# Mutating an antibody against an ACT domain-containing protein

The target was an ACT domain-containing protein from Aliidongia, possibly a single domain of it. The site spanned helices, strands and the loops between them, and the binder was an antibody Fv.

Target sequence: MSTDTVRLDADRVALLEQAQLEQTQTVTACFAVRAAADPGSLPRILELFAKRGLVPSSVQARLTGGAESALSVDLQVGGMEPALVEVVAESLRQIWVVERVLTAEVLPARVA

Starting design: VH: EVQLQQSGPVLVKPGASVKISCKASGYTFTGYNMHWVRQSNGKSLEWIGRIDPELDKASYKHNFKDKASLTVDKSSSTAYMELHSLTSEDSAVYYCARGPLKYWGQGTTLTVSS VL: QAVVTQESALTTSPGETVTLTCRSSTGAVKHGYEFNWVQEKPDHLFTGLIAGTSNRSPGVPARFSGSLIGDKAALTITGAQTEDEAIYFCALGPHSRPVFGGGTKLTVL

Modelled complex:
């Protein structure tokens, strides 16, 4: 038994609060990527998520633009640490065919 | 229409620094990377680096990391390249180009002469 | 260190189809390689033609097309015109650091 014998209601509440705090450190990240309309663009973008063991909750890709056609890729990834969001965004920007990356974060509701 | 207007020709002595400007118009400046490329007499094109004007974050080819510094001024839609510690081997025509190299500036001739 | 190789010169005639090629010393050019085709006309007038494999820039005539042929990037001019006489550079690069080829001088007689 532990050295702290304060009874189990207080210990259990503290443990539950700690578990909830650990869960509040993630976000749903949205990545809006514009890339050249090239057959290799989408696979290269997705490979970055696969390399990090990230499974997007949604991926939408569309050819866009009139005179300057481009590939627009919108990804959502749940359960991301906020610091990782910027790391992934910077990695996407290193891809030669990627012209622009915008990010947004959606905070999940916390279970109170 | 997309236009990239570069600063005029520059003549400097070895060891000097120079700053070349590239004023962009006809598109959202922060929406595209700006690349810098040079062409020396008797050589092919060399990619120097690029800058993300939204983040003010640059990447360089390894042999240019200590030679070039890329910056932007968002308020004037202008990209800059500063070249340091110039030698005669840096004499070239320098170009800005909007990613992925679709639109090019008219070039800036740099002459480094003792 | 990659070396990008292009034909040094090609000659064609108006109305003919000509294909310029671009290869990397580090292996076959594939989808997912970042490459561009750029045209240089007299007085250092540079214009981007193709971004990536086949994405033609706005205002570039439809006779210019980009593709992969075997292990190489290719620029094809279908029905060459006299104003197409120029130097054509390709840039190949894994990821974000392209290397330019030496350029192909195209003569249209």
């Amino acid at each position: 038994m532990s050295t702290d014998t304060v009874r189990l209601d207080a210990d259990r509440v503290a443990l539950l609060e700690q578990a909830q705090l650990e869960q509040t450190q993630t976000v749903t990240a949205c990545f809006a990527v514009r890339a050249a309309a090239d057959p290799g663009s989408l696979p290269r973008i997705l490979e970055l998520f696969a390399k990090r063991g990230l499974v997007p909750s949604s991926v939408q890709a569309r050819l866009t633009g009139g005179a300057e056609s481009a590939l627009s890729v919108d990804l959502q990834v749940g359960g991301m640490e906020p610091a990782l969001v910027e790391v992934v965004a910077e990695s996407l920007r290193q891809i030669w065919v990627v012209e622009r990356v915008l990010t947004a974060e959606v905070l999940p509701a916390r279970v109170a | 229409e997309v236009q990239l207007q570069q600063s005029g020709p520059v003549l400097v002595k070895p060891g000097a620094s120079v700053k070349i400007s590239c004023k962009a118009s006809g598109y959202t400046f922060t929406g595209y990377n700006m690349h810098w490329v040079r062409q020396s007499n008797g050589k092919s094109l060399e990619w120097i680096g690029r800058i993300d004007p939204e983040l003010d974050k640059a990447s360089y080819k390894h042999n240019f990391k200590d030679k070039a510094s890329l910056t932007v001024d968002k308020s004037s839609s202008t990209a800059y390249m500063e070249l340091h510690s110039l030698t005669s081997e840096d004499s070239a025509v320098y170009y800005c180009a909007r990613g992925p190299l679709k639109y090019w500036g008219q070039g800036t001739t740099l002459t480094v002469s003792s | 260190q990659a070396v990008v190789t292009q034909e040094s010169a090609l000659t064609t005639s108006p109305g003919e189809t000509v294909t310029l090629t671009c290869r990397s010393s580090t292996g076959a050019v594939k989808h997912g390689y970042e490459f561009n085709w750029v045209q240089e006309k007299p007085d250092h007038l540079f214009t981007g033609l193709i971004a990536g494999t086949s994405n033609r820039s706005p205002g570039v005539p439809a006779r210019f097309s980009g593709s992969l042929i075997g292990d190489k990037a290719a620029l094809t001019i279908t029905g060459a015109q006299t104003e197409d006489e120029a130097i054509y550079f390709c840039a190949l690069g894994p990821h974000s650091r392209p290397v330019f080829g030496g350029g192909t001088k195209l003569t249209v007689l």

Heavy and light chain residues carry the prefixes H: and L:, numbered sequentially along each chain, and target residues have no prefix. At the site, a loop from Ile95 to Val98 linked a helix bearing Glu90 and Arg93 to a strand bearing Glu99 and Arg100. Arg34, Asp38, Arg44 and Glu68 lay nearby. Every structure and binding effect here was computed, not measured.

## Tyrosine in place of L:Asn55, serine in place of L:His95

Predicted affinity was much higher than for the starting design. In CDR-L2, L:Asn55 had packed against Ala37. The tyrosine covered Ala36, Ala37 and Asp38, and hydrogen-bonded to the Ser69 backbone and, through its own backbone, to Asp38. In CDR-L3, L:His95 had only grazed Arg44 and Gln94, whereas the serine's backbone bonded to Trp96. A broad ring probably suited the alanine-bearing loop, although either mutation could explain the gain. Both were carried forward in the running best.

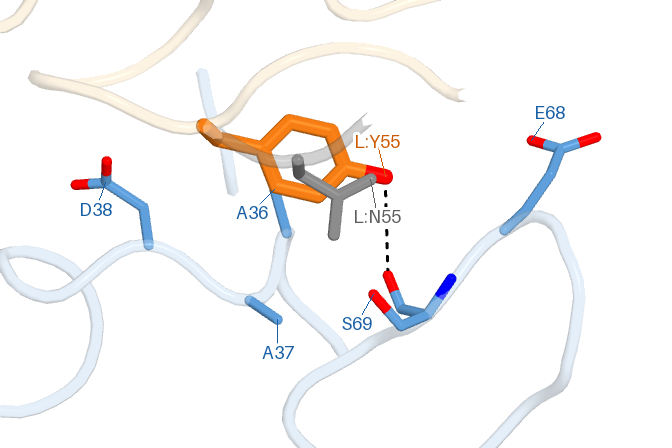
Tyrosine in place of L:Asn55 near Ala36, Ala37, Asp38 and Ser69, with the old side chain gray, the new one orange and target residues blue. These views use one predicted model apiece and draw its polar contacts as dashes; the text counts only contacts that most of the models share.

## Serine in place of H:Arg98, leucine in place of H:Tyr103

The modelled interface deteriorated sharply, and no reliable pose emerged. In CDR-H3, H:Arg98 had formed a salt bridge with Glu68, which H:Tyr103 only brushed. Serine has neither the charge nor the reach for that bridge, a plausible cause, though the leucine may also have hurt.

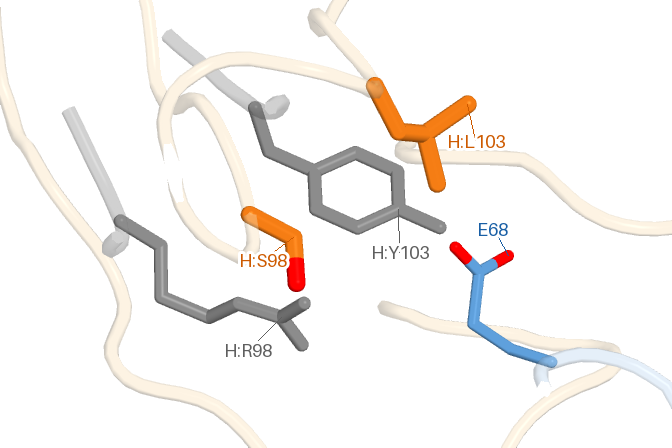
Serine in place of H:Arg98 and leucine in place of H:Tyr103, beside Glu68.

## Serine in place of H:Arg50, valine in place of L:Tyr55

This variant was far inferior to the running best by the score, and its placement was uncertain. H:Arg50, in CDR-H2, had made only slight contact with Arg93 and Gln94. Valine lacks the ring and hydroxyl with which L:Tyr55 had reached from Ala36 to Ser69, so lost coverage may have contributed.

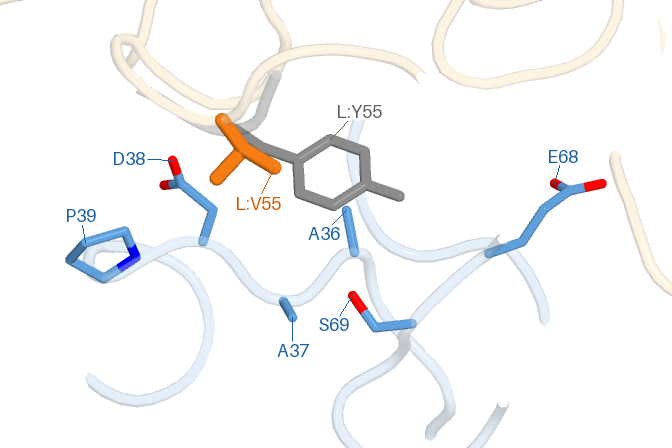
Valine in place of L:Tyr55, laid onto the earlier design's pose, near Ala36 to Pro39, Glu68 and Ser69.

## Tyrosine in place of H:Asn33, threonine in place of L:Gly52

Predicted affinity was much lower, with no dependable pose. The backbone of H:Asn33, in CDR-H1, had bonded to Glu99, while L:Gly52, in CDR-L2, lay at the edge of contact with Asp38, Arg44 and Val97. Both replacements added bulk, so crowding was one possible explanation.

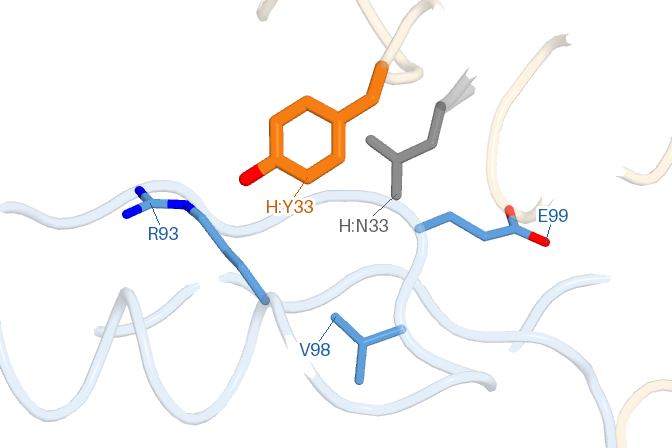
Tyrosine in place of H:Asn33, near Arg93, Val98 and Glu99.

## Tyrosine in place of H:Arg50, isoleucine in place of H:Leu55, leucine in place of H:Tyr103

The model could not place this variant confidently, and it was greatly inferior by the score. H:Leu55, in CDR-H2, had packed against Arg93, but the other two residues had scarcely met the target. These modest contacts did not explain so large a loss.

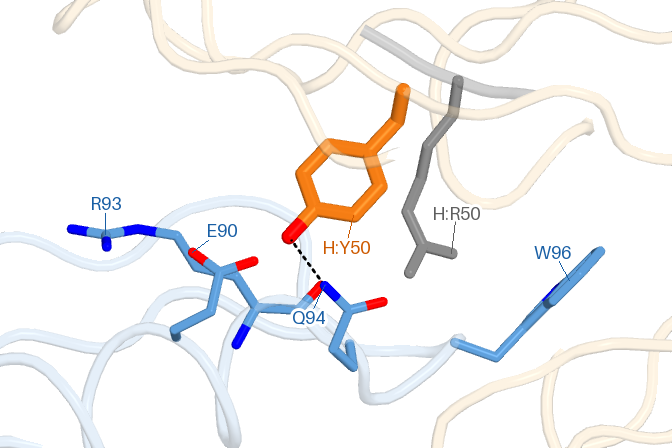
Tyrosine in place of H:Arg50, near Glu90, Arg93, Gln94 and Trp96.

## Aspartate in place of H:Gly31, asparagine in place of H:Gly99, aspartate in place of L:Glu34

The modelled interface deteriorated. In CDR-L1, the shorter L:Asp34 stayed against Ile95 and Trp96 but lost the glutamate's packing on Arg44 and its bond to the Val97 backbone, suggesting that reach mattered. In CDR-H1, H:Asp31 lost the glycine's backbone bond to Arg34. A new bond from H:Asn99, in CDR-H3, to the Val98 backbone did not rescue the combination.

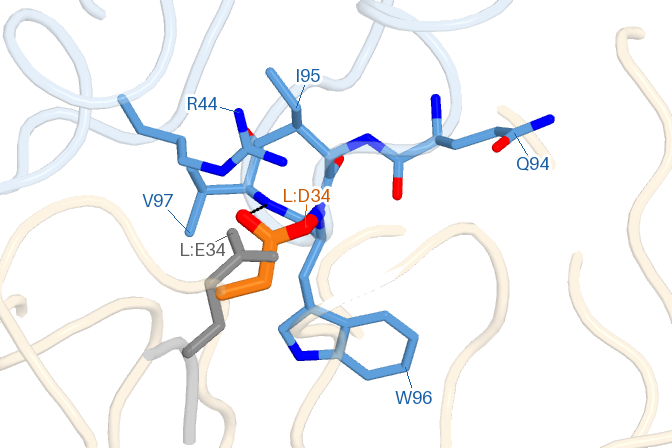
Aspartate in place of L:Glu34, near Arg44 and Gln94 to Val97.

## Methionine in place of H:Asn33, glycine in place of L:Glu34

Here predicted affinity was lower than for the running best. H:Met33 packed on Glu99 instead of hydrogen-bonding to it. L:Gly34 offered only a backbone bond to Trp96, giving up the glutamate's contacts with Arg44, Ile95 and Val97. H:Leu101 and L:Asn36 also stopped packing on Trp96, although H:His35 and H:Trp47 began to. Removing the glutamate's side chain was the likelier cost.

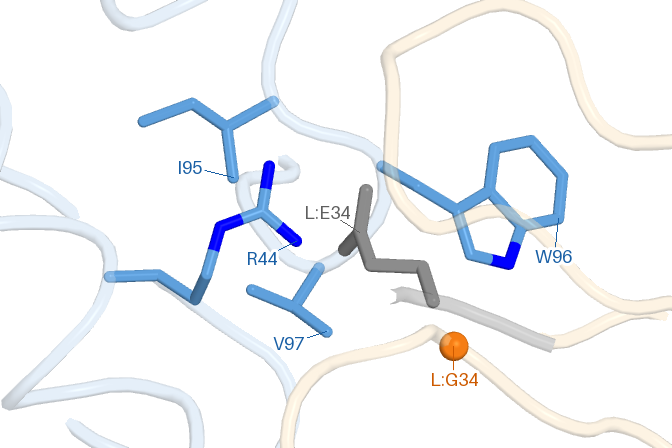
Glycine in place of L:Glu34, near Arg44, Ile95, Trp96 and Val97.

## Aspartate in place of H:Asn33, phenylalanine in place of H:Tyr103

The variant was markedly inferior by the score and had no trustworthy pose. Aspartate put a negative charge where H:Asn33 had bonded to Glu99, possibly causing repulsion. Phenylalanine removed a hydroxyl from a residue that only skirted Glu68, and its share of the loss was unknown.

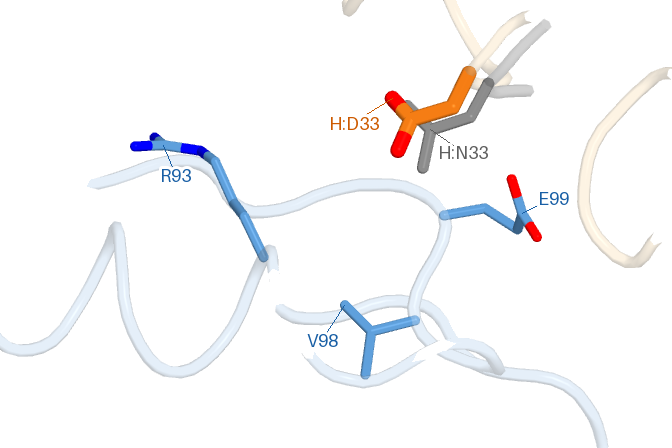
Aspartate in place of H:Asn33, laid onto the earlier design's pose, near Arg93, Val98 and Glu99.

## Asparagine in place of H:Leu101, tyrosine in place of L:Gly52

Predicted affinity was far lower, and the pose was unresolved. H:Leu101, in CDR-H3, had packed on Trp96, and a small polar amide is a poor substitute against an indole ring. Tyrosine may also have overfilled the space beside Asp38 and Val97.

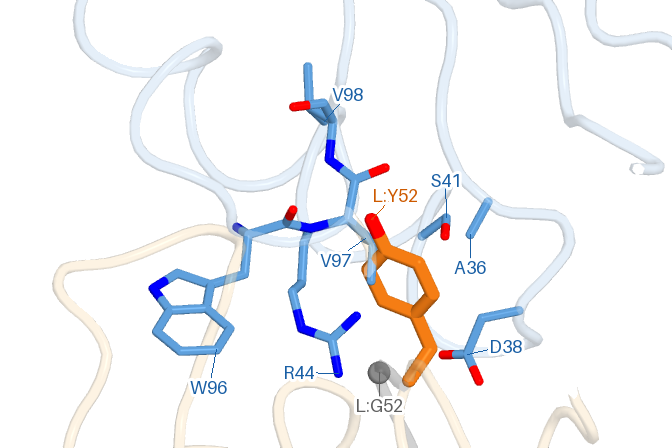
Tyrosine in place of L:Gly52, laid onto the earlier design's pose, near Asp38, Arg44, Trp96 and Val97.

## Aspartate in place of H:Gly31, glutamate in place of H:Asp52, threonine in place of L:His31

The modelled interface improved. This time H:Asp31 kept the backbone bond to Arg34, packed against it and formed a salt bridge with Arg100. In CDR-H2, H:Asp52 had lacked a steady contact, but the longer glutamate bridged to Arg93, packed on Arg100 and bonded to the Val101 backbone. Neither residue at L:31 engaged the target consistently.

Acids plausibly complemented these arginines, though H:Asp31 had also appeared in a losing variant, so context seemed to matter. All three mutations joined the running best.

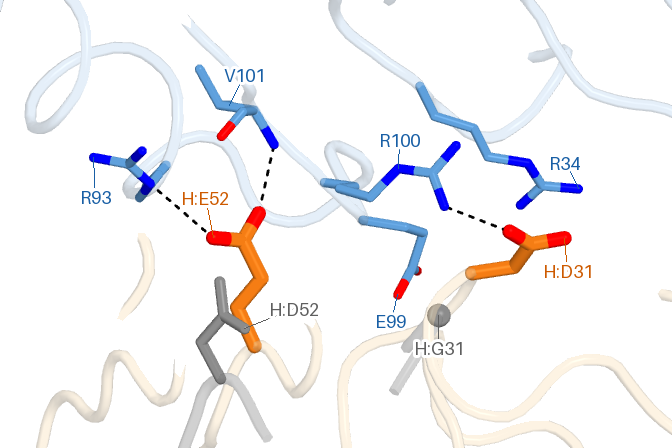
Aspartate in place of H:Gly31 and glutamate in place of H:Asp52, near Arg34, Arg93, Arg100 and Val101.

## Serine in place of H:Arg50, methionine in place of H:Leu101

This pair was inferior to the new running best by the score. H:Arg50 had been bonding to the Arg93 backbone, whereas serine hardly reached that residue. Methionine preserved the leucine's packing on Trp96. Elsewhere, H:Tyr32 lost its hydrogen bonds to Arg34 and Glu68. The contacts pointed more toward the serine, without isolating it.

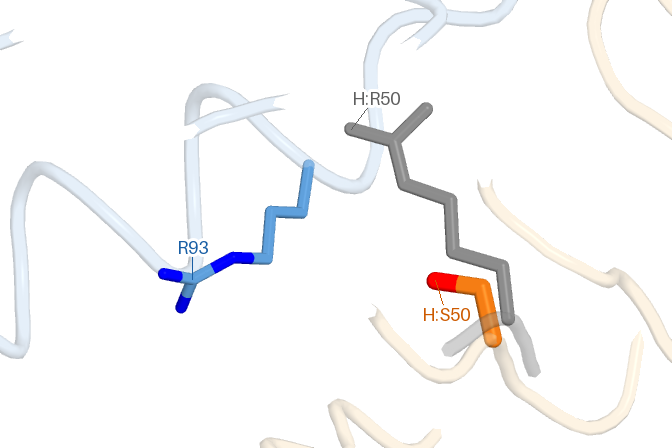
Serine in place of H:Arg50 beside Arg93, with the old binder laid onto the new pose.

## Aspartate in place of H:Thr30, glycine in place of H:Tyr32

Predicted affinity was substantially lower. In CDR-H1, H:Tyr32 had packed on Arg34, Glu68 and Glu99 and hydrogen-bonded to the first two; glycine left almost none of this. H:Asp30 lost the threonine's backbone bond to Arg100. H:Glu54 gained a salt bridge to Arg100, which apparently could not offset these losses.

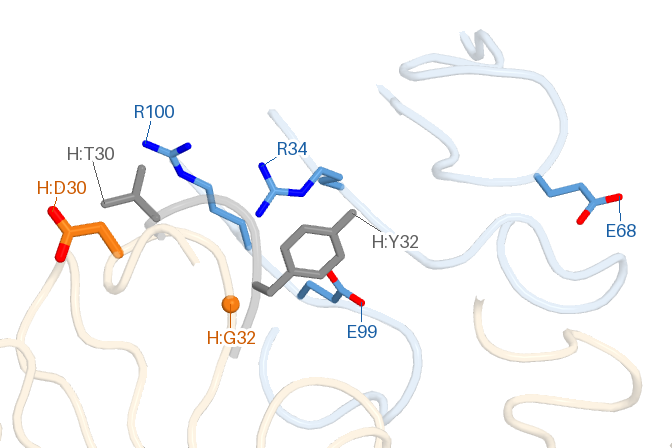
Glycine in place of H:Tyr32 and aspartate in place of H:Thr30, near Arg34, Glu68, Glu99 and Arg100.

## Arginine in place of H:Asp31, isoleucine in place of H:Pro100

The modelled interface deteriorated severely. H:Arg31 lost the aspartate's salt bridge to Arg100 and only grazed Arg34, as might be expected of a positive charge facing arginines. In CDR-H3, isoleucine, like the proline before it, made only glancing contact around Trp96 and Glu99, though it may have altered the loop's shape.

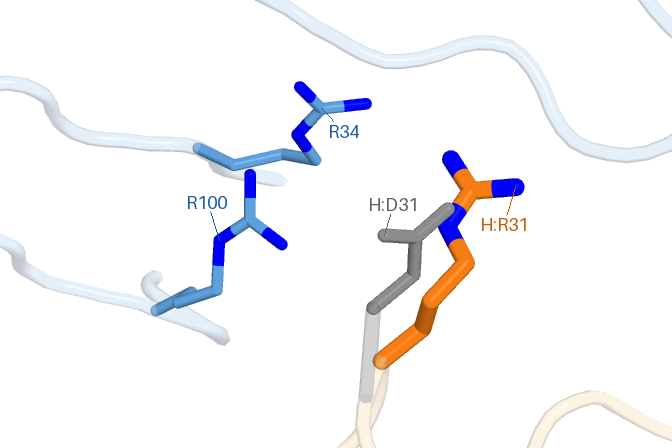
Arginine in place of H:Asp31, near Arg34 and Arg100.

## Tryptophan in place of H:Leu101, tryptophan in place of L:Glu34, valine in place of L:Gly52

By the score, the variant was inferior to the running best. H:Trp101 still packed on Trp96, and L:Val52 now packed on Asp38 and Val97. L:Trp34 covered Arg44 and Ile95 to Val97 but lost the glutamate's bonds to the target backbone. H:His35 and H:Trp47 also left Trp96. Extra bulk seemed a poor trade for hydrogen bonds.

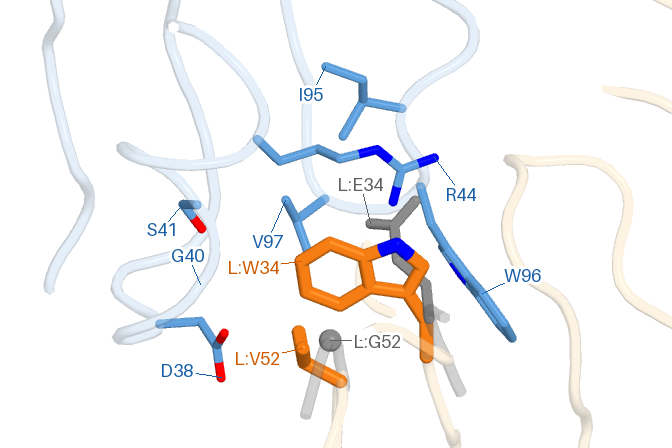
Tryptophan in place of L:Glu34 and valine in place of L:Gly52, near Asp38, Arg44 and Ile95 to Val97.

## Methionine in place of H:Asn33, histidine in place of H:Gly99

Predicted affinity was higher. H:Gly99 had barely met Glu99, but histidine packed on Trp96 and Glu99 and bonded to the backbones of Trp96 and Val98. H:Met33 gave up the asparagine's bonds to Val98 and Glu99 and packed on Arg93. Salt bridges formed between H:Asp31 and Arg34 and between H:Arg50 and Glu90, while H:Glu52 lost its bridge to Arg93.

The histidine may have taken over the asparagine's bonding role, which would help explain why methionine fared better here than before. Both mutations entered the running best.

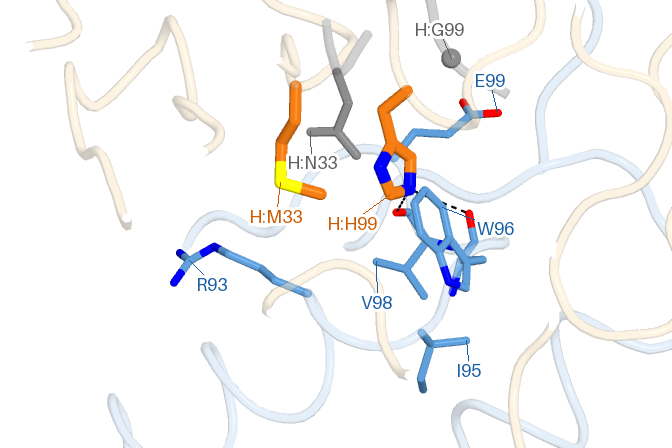
Histidine in place of H:Gly99 and methionine in place of H:Asn33, near Arg93, Trp96, Val98 and Glu99.

## Aspartate in place of H:Leu55, leucine in place of H:Pro100, glutamate in place of L:Pro94

The modelled interface deteriorated. H:Asp55 kept the leucine's contact with Leu102 and added a salt bridge to Arg93, and H:Leu100 packed on Trp96 as the proline had. In CDR-L3, however, L:Glu94 lost the proline's packing on Gln94, while H:Arg50 lost its packing and backbone bond at Arg93. Replacing two prolines may have loosened the loops.

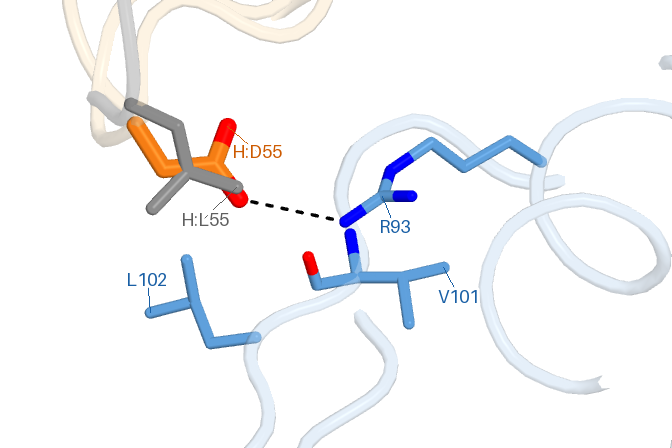
Aspartate in place of H:Leu55, near Arg93, Val101 and Leu102.

## The final design and what this target wants

The best design overall was the variant that added H:Met33 and H:His99, retaining H:Asp31, H:Glu52, L:Thr31, L:Tyr55 and L:Ser95. Its modelled interface was confident, and its predicted affinity was much higher than at the start.

Final design: VH: EVQLQQSGPVLVKPGASVKISCKASGYTFTDYMMHWVRQSNGKSLEWIGRIEPELDKASYKHNFKDKASLTVDKSSSTAYMELHSLTSEDSAVYYCARHPLKYWGQGTTLTVSS VL: QAVVTQESALTTSPGETVTLTCRSSTGAVKTGYEFNWVQEKPDHLFTGLIAGTSYRSPGVPARFSGSLIGDKAALTITGAQTEDEAIYFCALGPSSRPVFGGGTKLTVL

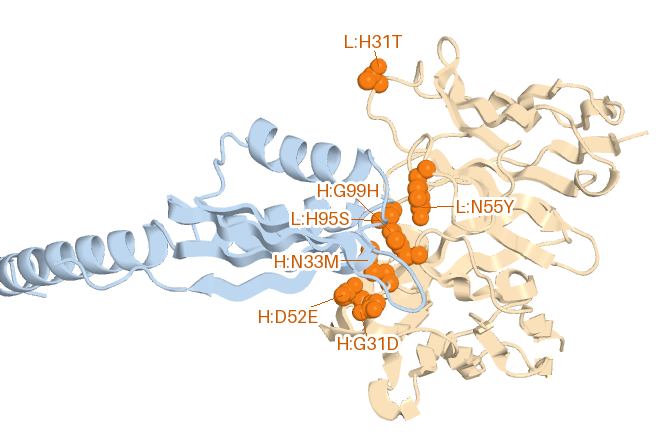
The final complex, with the target pale blue, the binder pale orange and side chains that differ from the start as orange spheres.

Since mutations always came in groups, single-position preferences remained inferences. The predictions favored surrounding Trp96 with close packing from H:His35, H:His99, H:Pro100, H:Leu101 and L:Pro98, with the polar ring at H:99 also bonding to the target loop's backbone. They favored tyrosine at L:55 over the Ala36 loop and at H:32 between Arg34 and Glu68, and a small polar residue at L:95 beside Gln94.

Around that core, the predictions favored complementary charges: aspartate at H:31 for Arg34 and Arg100, full-length glutamate at L:34 for Arg44, and arginines at H:50 and H:98 for Glu90 and Glu68. They argued against a positive charge at H:31, aspartate or tyrosine at H:33, any enlargement of L:Gly52, and replacing H:Leu101, H:Tyr103 or the prolines at H:100 and L:94.